Side chains at a nanobody interface with a DRTGG domain

An arginine, flanked by histidine and hydrophobic side chains, marks the helical site on this target, a bacterial DRTGG domain-containing protein. The binder is a nanobody, and each chain is numbered sequentially. All structures and outcomes here are computed, and none has been checked by experiment.

Target: MKISEIKEILKGRMLCGEDRMDAVIVAGGAADLMEDVLAAAAKGCVLLTGVTTDHVIRTSKIVGVETIVIVRGKNPPKEFIEMAKSFEIPLMVTEYSLFVACGRLYMNGIRGLDGSW

Starting nanobody: QVQLVESGGGMVQPGGSLRLSCAASGFSISTAFLSWVRRAPGKGPEWVSDIFVPRDITWYADSVKGRFTISRDNAKNTLYLQMNSLKPEDTALYYCARFDIGYPGGFSHWGQGTQVTVSS

In silico complex, binder last:
Amino acid sequence: MKISEIKEILKGRMLCGEDRMDAVIVAGGAADLMEDVLAAAAKGCVLLTGVTTDHVIRTSKIVGVETIVIVRGKNPPKEFIEMAKSFEIPLMVTEYSLFVACGRLYMNGIRGLDGSW
Amino acid sequence: QVQLVESGGGMVQPGGSLRLSCAASGFSISTAFLSWVRRAPGKGPEWVSDIFVPRDITWYADSVKGRFTISRDNAKNTLYLQMNSLKPEDTALYYCARFDIGYPGGFSHWGQGTQVTVSS
């Protein structure tokens, strides 16, 4: 599944990374606590979260997260967006709640990584 | 024992330059994700710059791009911040910090900070 398809499924608004919409996602991970983000984030994944701290951006770059989806229509801090852009990580916002966003991606074929959440 | 010790701060006129150092001990910076963070009087922490040393990738806040350069010397186990074209807005206590992916809050170790004061 491409980032462009995720954006369509989630009715997402891109905040940065529109030049990478053809990148392919191999799995999904989701968490609303930073400790759980560490467990949910994986190489090549879409990360769905309500957490907007810079820890998310640094973790995502180290692990190889392909794109980040901020849920519940949250407006991330300006610094979060600037860091995501600088780190070249595609970032979008969806109005959907975390559960609904995950459900929509799951119904469209996204799965978690084997042996993980 | 992991330690980070900043030095090189001081008083400088607007337009001047300073080079900050962060001497690391208890770990090798060659495998580290290191940051400069500053705190101006009465304000919260502000991210300045990152380096991921294994891949030699650097990032900067918009407010310092083109003026500041993060670098390191692996042999000396030391992180640097070259600050050029300094402005009064750059006045702050400057910290270096180590990011650890598994640490709550992200930054597991901080230095004590070094003061930079930019005034005419």

That arginine, target R58, forms a salt bridge with binder D50 and lies against binder F33, F99 and F107. Each round makes substitutions in the current lead, initially the starting nanobody.

Round 1. If we make F99Y, do we lose predicted affinity?

Prediction: Yes, it falls sharply. In CDR3, F99 rests against target H55, R58 and I62, whereas the variant cannot be placed reliably. Tyrosine adds only a hydroxyl, suggesting little room for a polar group at the ring tip.

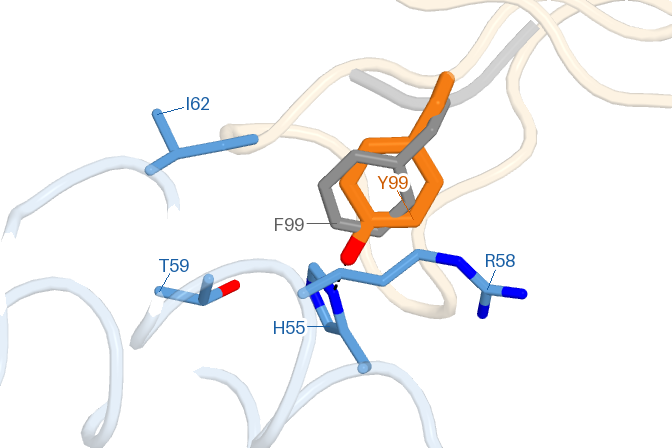
F99Y, with the old side chain gray, the new one orange, and target H55, R58, T59 and I62 blue. Here and below, any dashes link polar atoms that lie close in one sampled model; the description keeps to bonds found in a majority of the models.

Round 2. Do F33W, F99R and I101V make a better or a worse binder?

Prediction: A much worse binder, with no dependable pose. F33 in CDR1 and F99 and I101 in CDR3 all meet target I62 in the lead. An arginine at 99 might repel target R58, though no substitution is isolated.

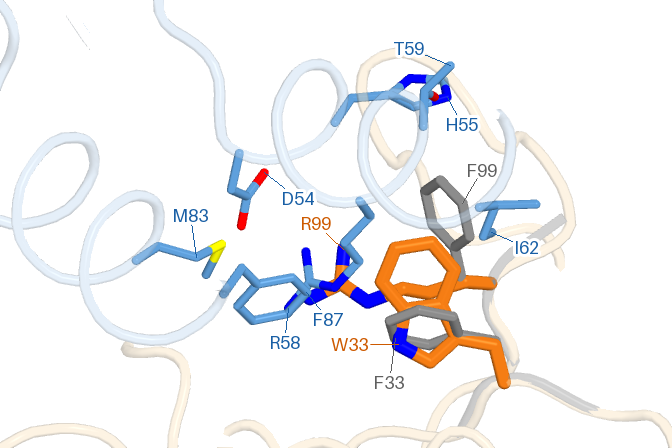
F33W and F99R overlaid on the earlier pose, near target H55, R58, I62 and F87.

Round 3. Is G106H likely to harm binding?

Prediction: Yes, likely very harmful. G106 in CDR3 only grazes target H55, yet histidine leaves the docking uncertain. The loop may need glycine's small size or backbone freedom.

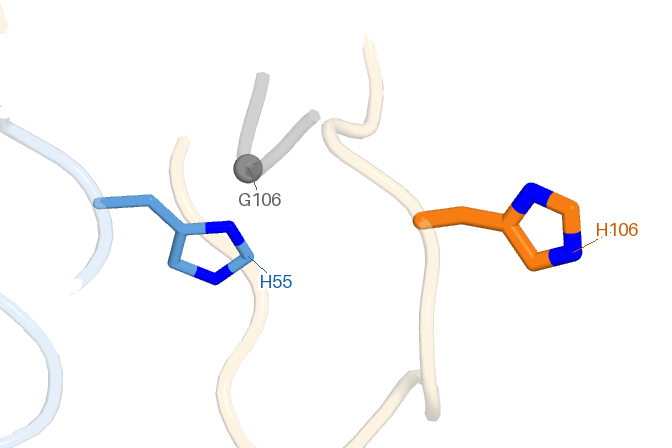
G106H overlaid on the earlier pose, beside target H55.

Round 4. Evaluate R55K with F99Y: better binder, worse binder, or equivalent?

Prediction: Far worse, without a settled pose. Binder R55 in CDR2 has no stable target contact here, and F99Y alone already causes a large loss, so tyrosine is the likely cause.

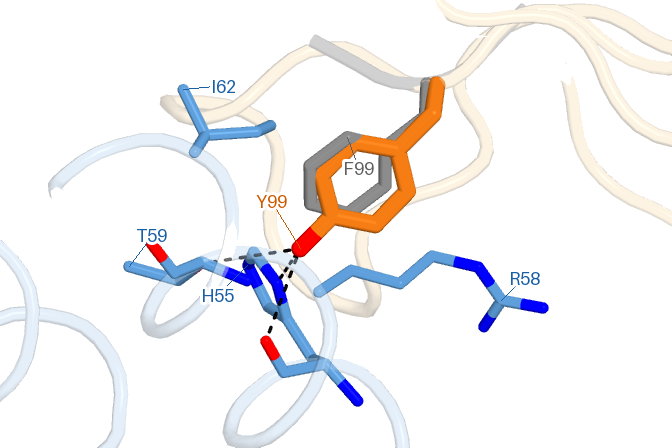
F99Y among target H55, R58, T59 and I62.

Round 5. How do D50S and F99L affect modelled binding?

Prediction: Very unfavourably, and the pose becomes unreliable. Serine lacks the charge that pairs D50, in CDR2, with target R58, while leucine lacks the flat ring that F99 sets against it. Either could matter.

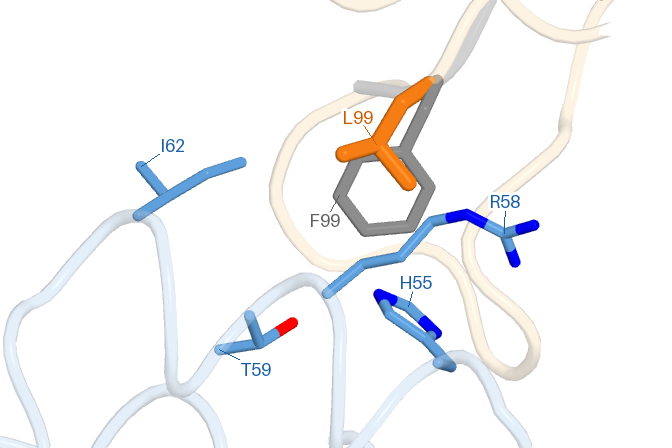
F99L superposed on the earlier pose, with target H55, R58, T59 and I62.

Round 6. Does the variant with F99Y and G105A gain or lose predicted affinity?

Prediction: It loses affinity, and its placement is uncertain. G105 in CDR3 brushes target H55 in the lead. The loss is milder than with F99Y alone, so alanine may partly compensate.

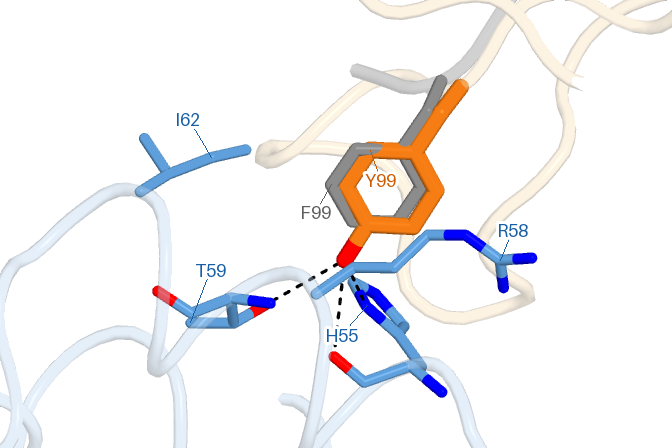
F99Y beside target H55, R58, T59 and I62.

Round 7. If we make D100Y and Y103L, do we lose predicted affinity?

Prediction: Yes, a great deal, and no clear pose emerges. Both original CDR3 residues only skim target H55, so contacts explain little. They may instead support the loop's shape.

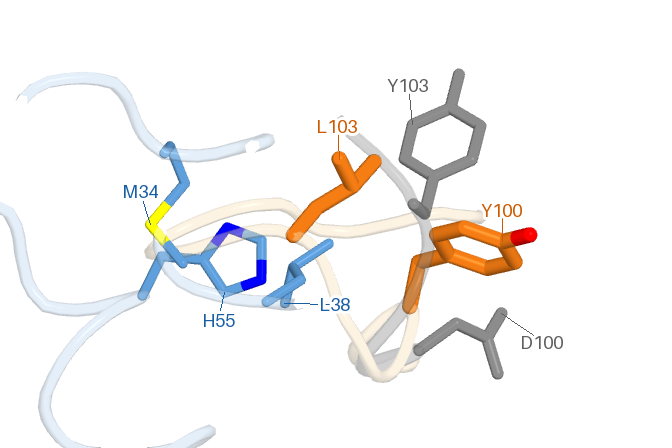
D100Y and Y103L overlaid on the earlier pose, near target M34, L38 and H55.

Round 8. Do F33L, I101L and Y103G give a better or a worse binder?

Prediction: A far worse binder, with unresolved docking. In the lead, F33 contacts target R58, I62 and F87, while I101 meets target T59 and I62 and has a backbone hydrogen bond to H55. Reshaping both could spoil the fit, and glycine could loosen CDR3.

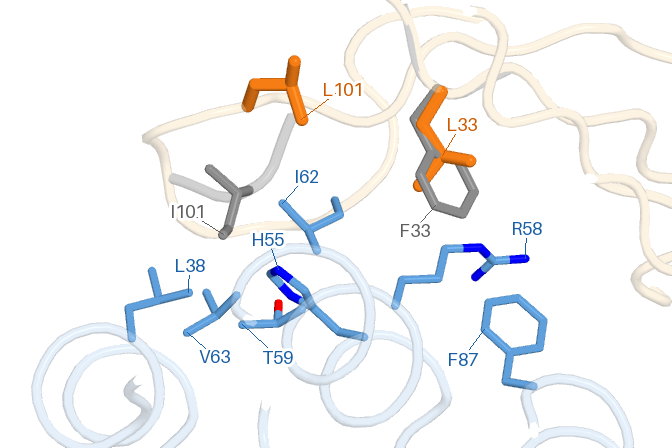
I101L and F33L superposed on the earlier pose, near target H55, R58, T59, I62 and F87.

Round 9. Is W59L likely to harm binding?

Prediction: Yes, likely severely. Binder W59 in CDR2 lies against target K61 and F87, and the variant finds no convincing pose. Leucine is probably too small to span both the lysine chain and the aromatic ring.

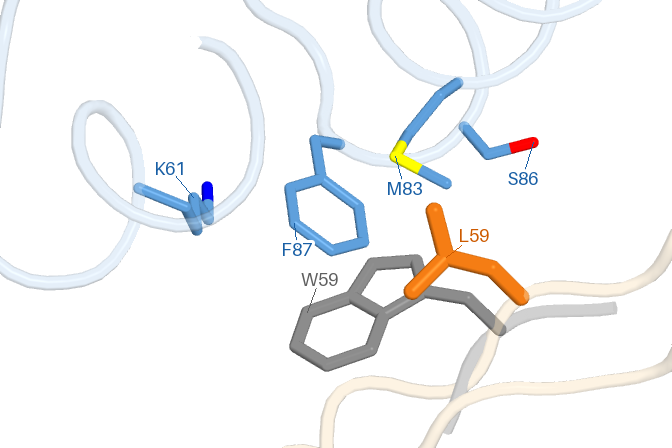
W59L with target K61, M83, S86 and F87.

Round 10. Evaluate F33V with D50E: better, worse, or equivalent?

Prediction: Much worse, with no trustworthy placement. Both original residues touch target R58 and F87. Glutamate keeps the charge but may misalign the salt bridge, while valine offers less surface. Their effects cannot be separated.

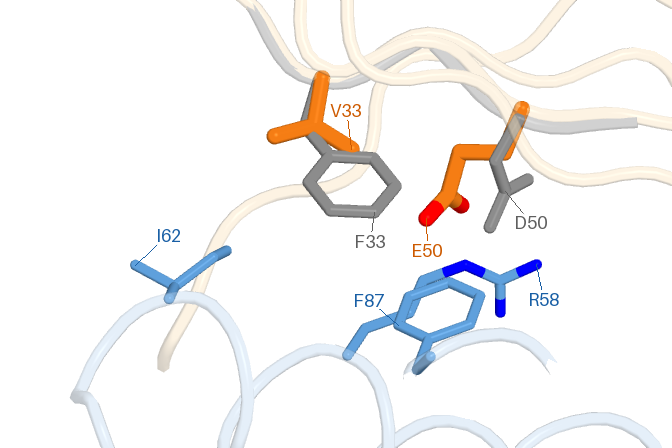
F33V and D50E overlaid on the earlier pose, with target R58, I62 and F87.

Round 11. What effect do F33V, S35D and F99V have on modelled binding?

Prediction: Binding suffers greatly, and the pose is uncertain. S35 in CDR1 lightly touches target R58. Aspartate there might attract the arginine, but burying a charge is costly, and two rings around R58 disappear at once.

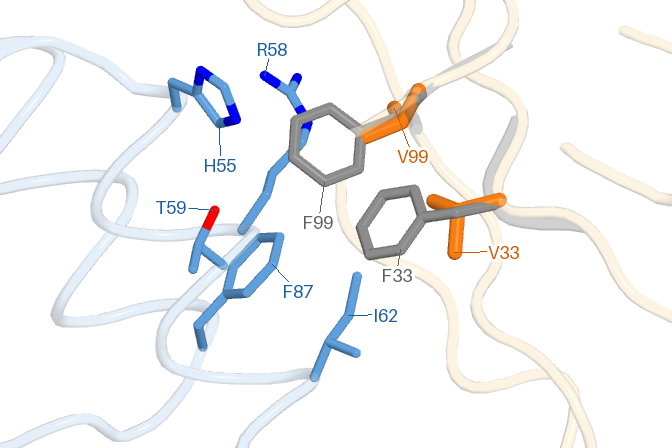
F99V and F33V superposed on the earlier pose, near target H55, R58, I62 and F87.

Round 12. Does the variant with F52Y and G105T gain or lose predicted affinity?

Prediction: It gains affinity and becomes the current lead. Position 52 in CDR2 still lacks a steady contact, and 105 still grazes target H55, but binder Y103 gains a backbone hydrogen bond to H55. CDR3 may sit more favourably, though neither substitution can take sole credit.

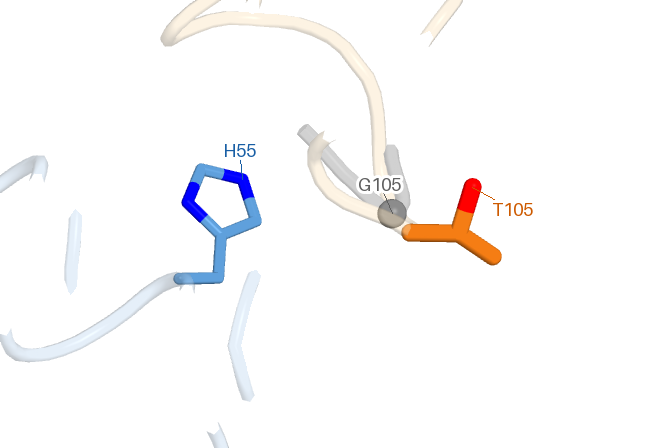
G105T beside target H55.

Round 13. If we make G102Y, do we lose predicted affinity?

Prediction: No, we gain it, and G102Y is carried forward. This CDR3 position brushes target L38 before and after, so contacts do not explain the gain. Replacing glycine may steady the loop.

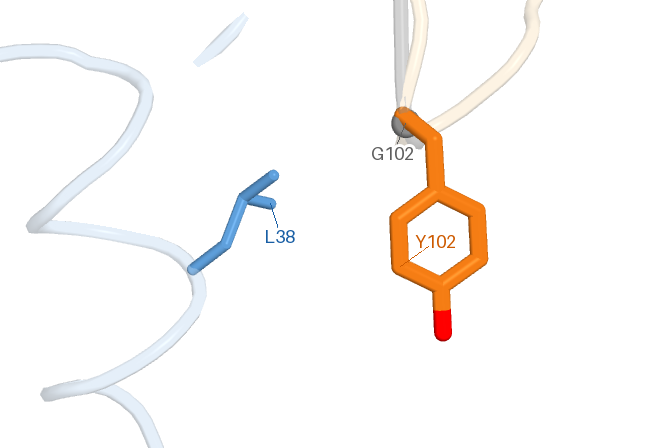
G102Y beside target L38.

Round 14. Does S35I make a better or a worse binder?

Prediction: A much worse binder, which cannot be docked reliably. S35 has only marginal contact with target R58, and bulky isoleucine may crowd the residues around that arginine.

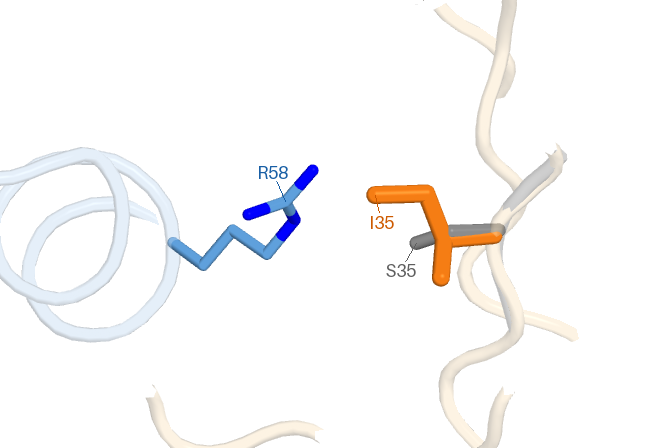
S35I overlaid on the earlier pose, beside target R58.

Round 15. Is D56N likely to harm binding?

Prediction: No, likely neutral, and the lead stays unchanged. Neither side chain at this CDR2 position holds a target contact, which may be why removing the charge matters little.

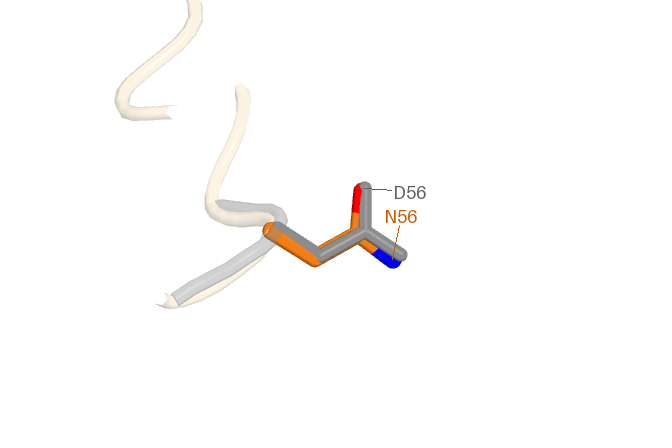
D56N, with no target residue near enough to draw.

Round 16. Evaluate F33M, I57E and Y102S: better, worse, or equivalent?

Prediction: Better, and all three enter the current lead. M33 keeps contact with target R58 and I62 but loses F87. In CDR2, E57 lightly touches target K61, a possible charge attraction where I57 had no steady contact. S102 grazes target L38 as tyrosine did, and binder R55 gains a hydrogen bond to the backbone of target I62. Which substitution helps is unresolved.

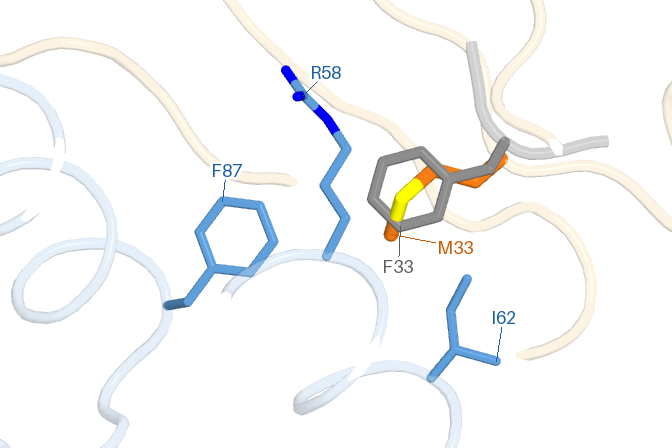
F33M with target R58, I62 and F87.

Round 17. How does F99E affect modelled binding?

Prediction: Very unfavourably, leaving no credible pose. Glutamate could in principle pair with target R58, but apparently cannot replace the ring's fit against target H55, R58 and I62.

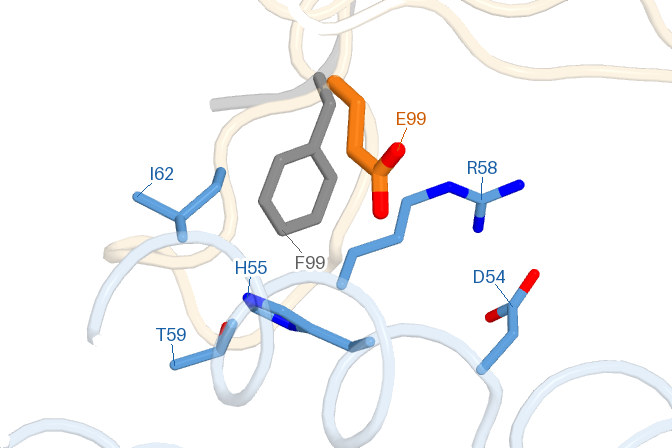
F99E superposed on the earlier pose, near target D54, H55, R58 and I62.

Round 18. Does the variant with R55H and G106A gain or lose predicted affinity?

Prediction: It loses heavily, and its docking is doubtful. Binder R55 hydrogen-bonds to the backbone of target K61 and I62, probably beyond histidine's reach. Alanine also replaces the glycine near target H55 that proves sensitive in round 3, so either may be responsible.

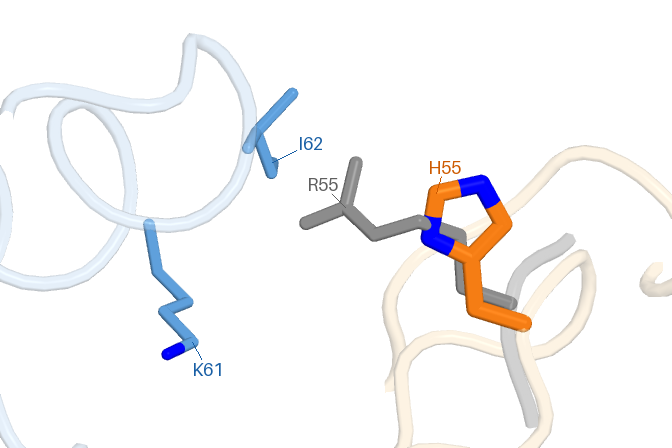
R55H overlaid on the earlier pose, beside target K61 and I62.

The best design comes from round 16 and carries F33M, F52Y, I57E, G102S and G105T. It is predicted to bind far better than the start, with a confidently modelled interface.

Final nanobody: QVQLVESGGGMVQPGGSLRLSCAASGFSISTAMLSWVRRAPGKGPEWVSDIYVPRDETWYADSVKGRFTISRDNAKNTLYLQMNSLKPEDTALYYCARFDISYPTGFSHWGQGTQVTVSS

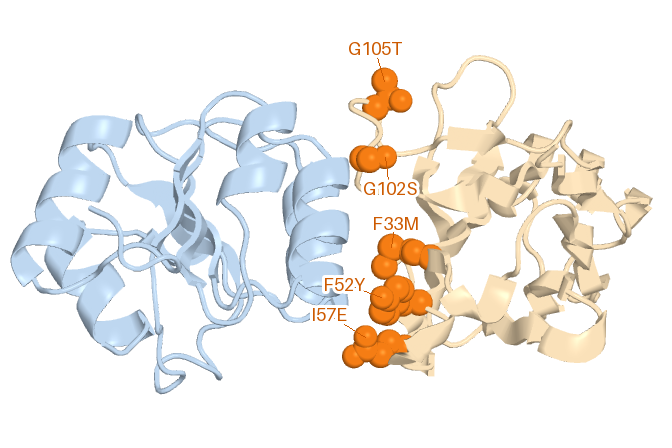
The final complex, with the target pale blue, the binder pale orange, and side chains that differ from the start as orange spheres.

The predictions favour surrounding target R58 with a short acidic side chain at binder position 50 and hydrophobic ones at 33, 99 and 107. Phenylalanine is preferred at 99, while 33 accommodates methionine. Binder W59 and framework W47 supply broad rings against target F87, although W47, like F107, is never varied. Backbone hydrogen bonds from binder I101, Y103 and P104 hold target H55, and a long arginine at binder 55 reaches the target backbone.

They also favour designs with side chains in place of glycine at binder 102 and 105, but with glycine kept at 106 and a small serine at 35. The changes to avoid are replacing F99, shrinking W59, adding bulk at 35 or 106 and, on the evidence of combined substitutions only, altering D50 or the D100 and Y103 pair.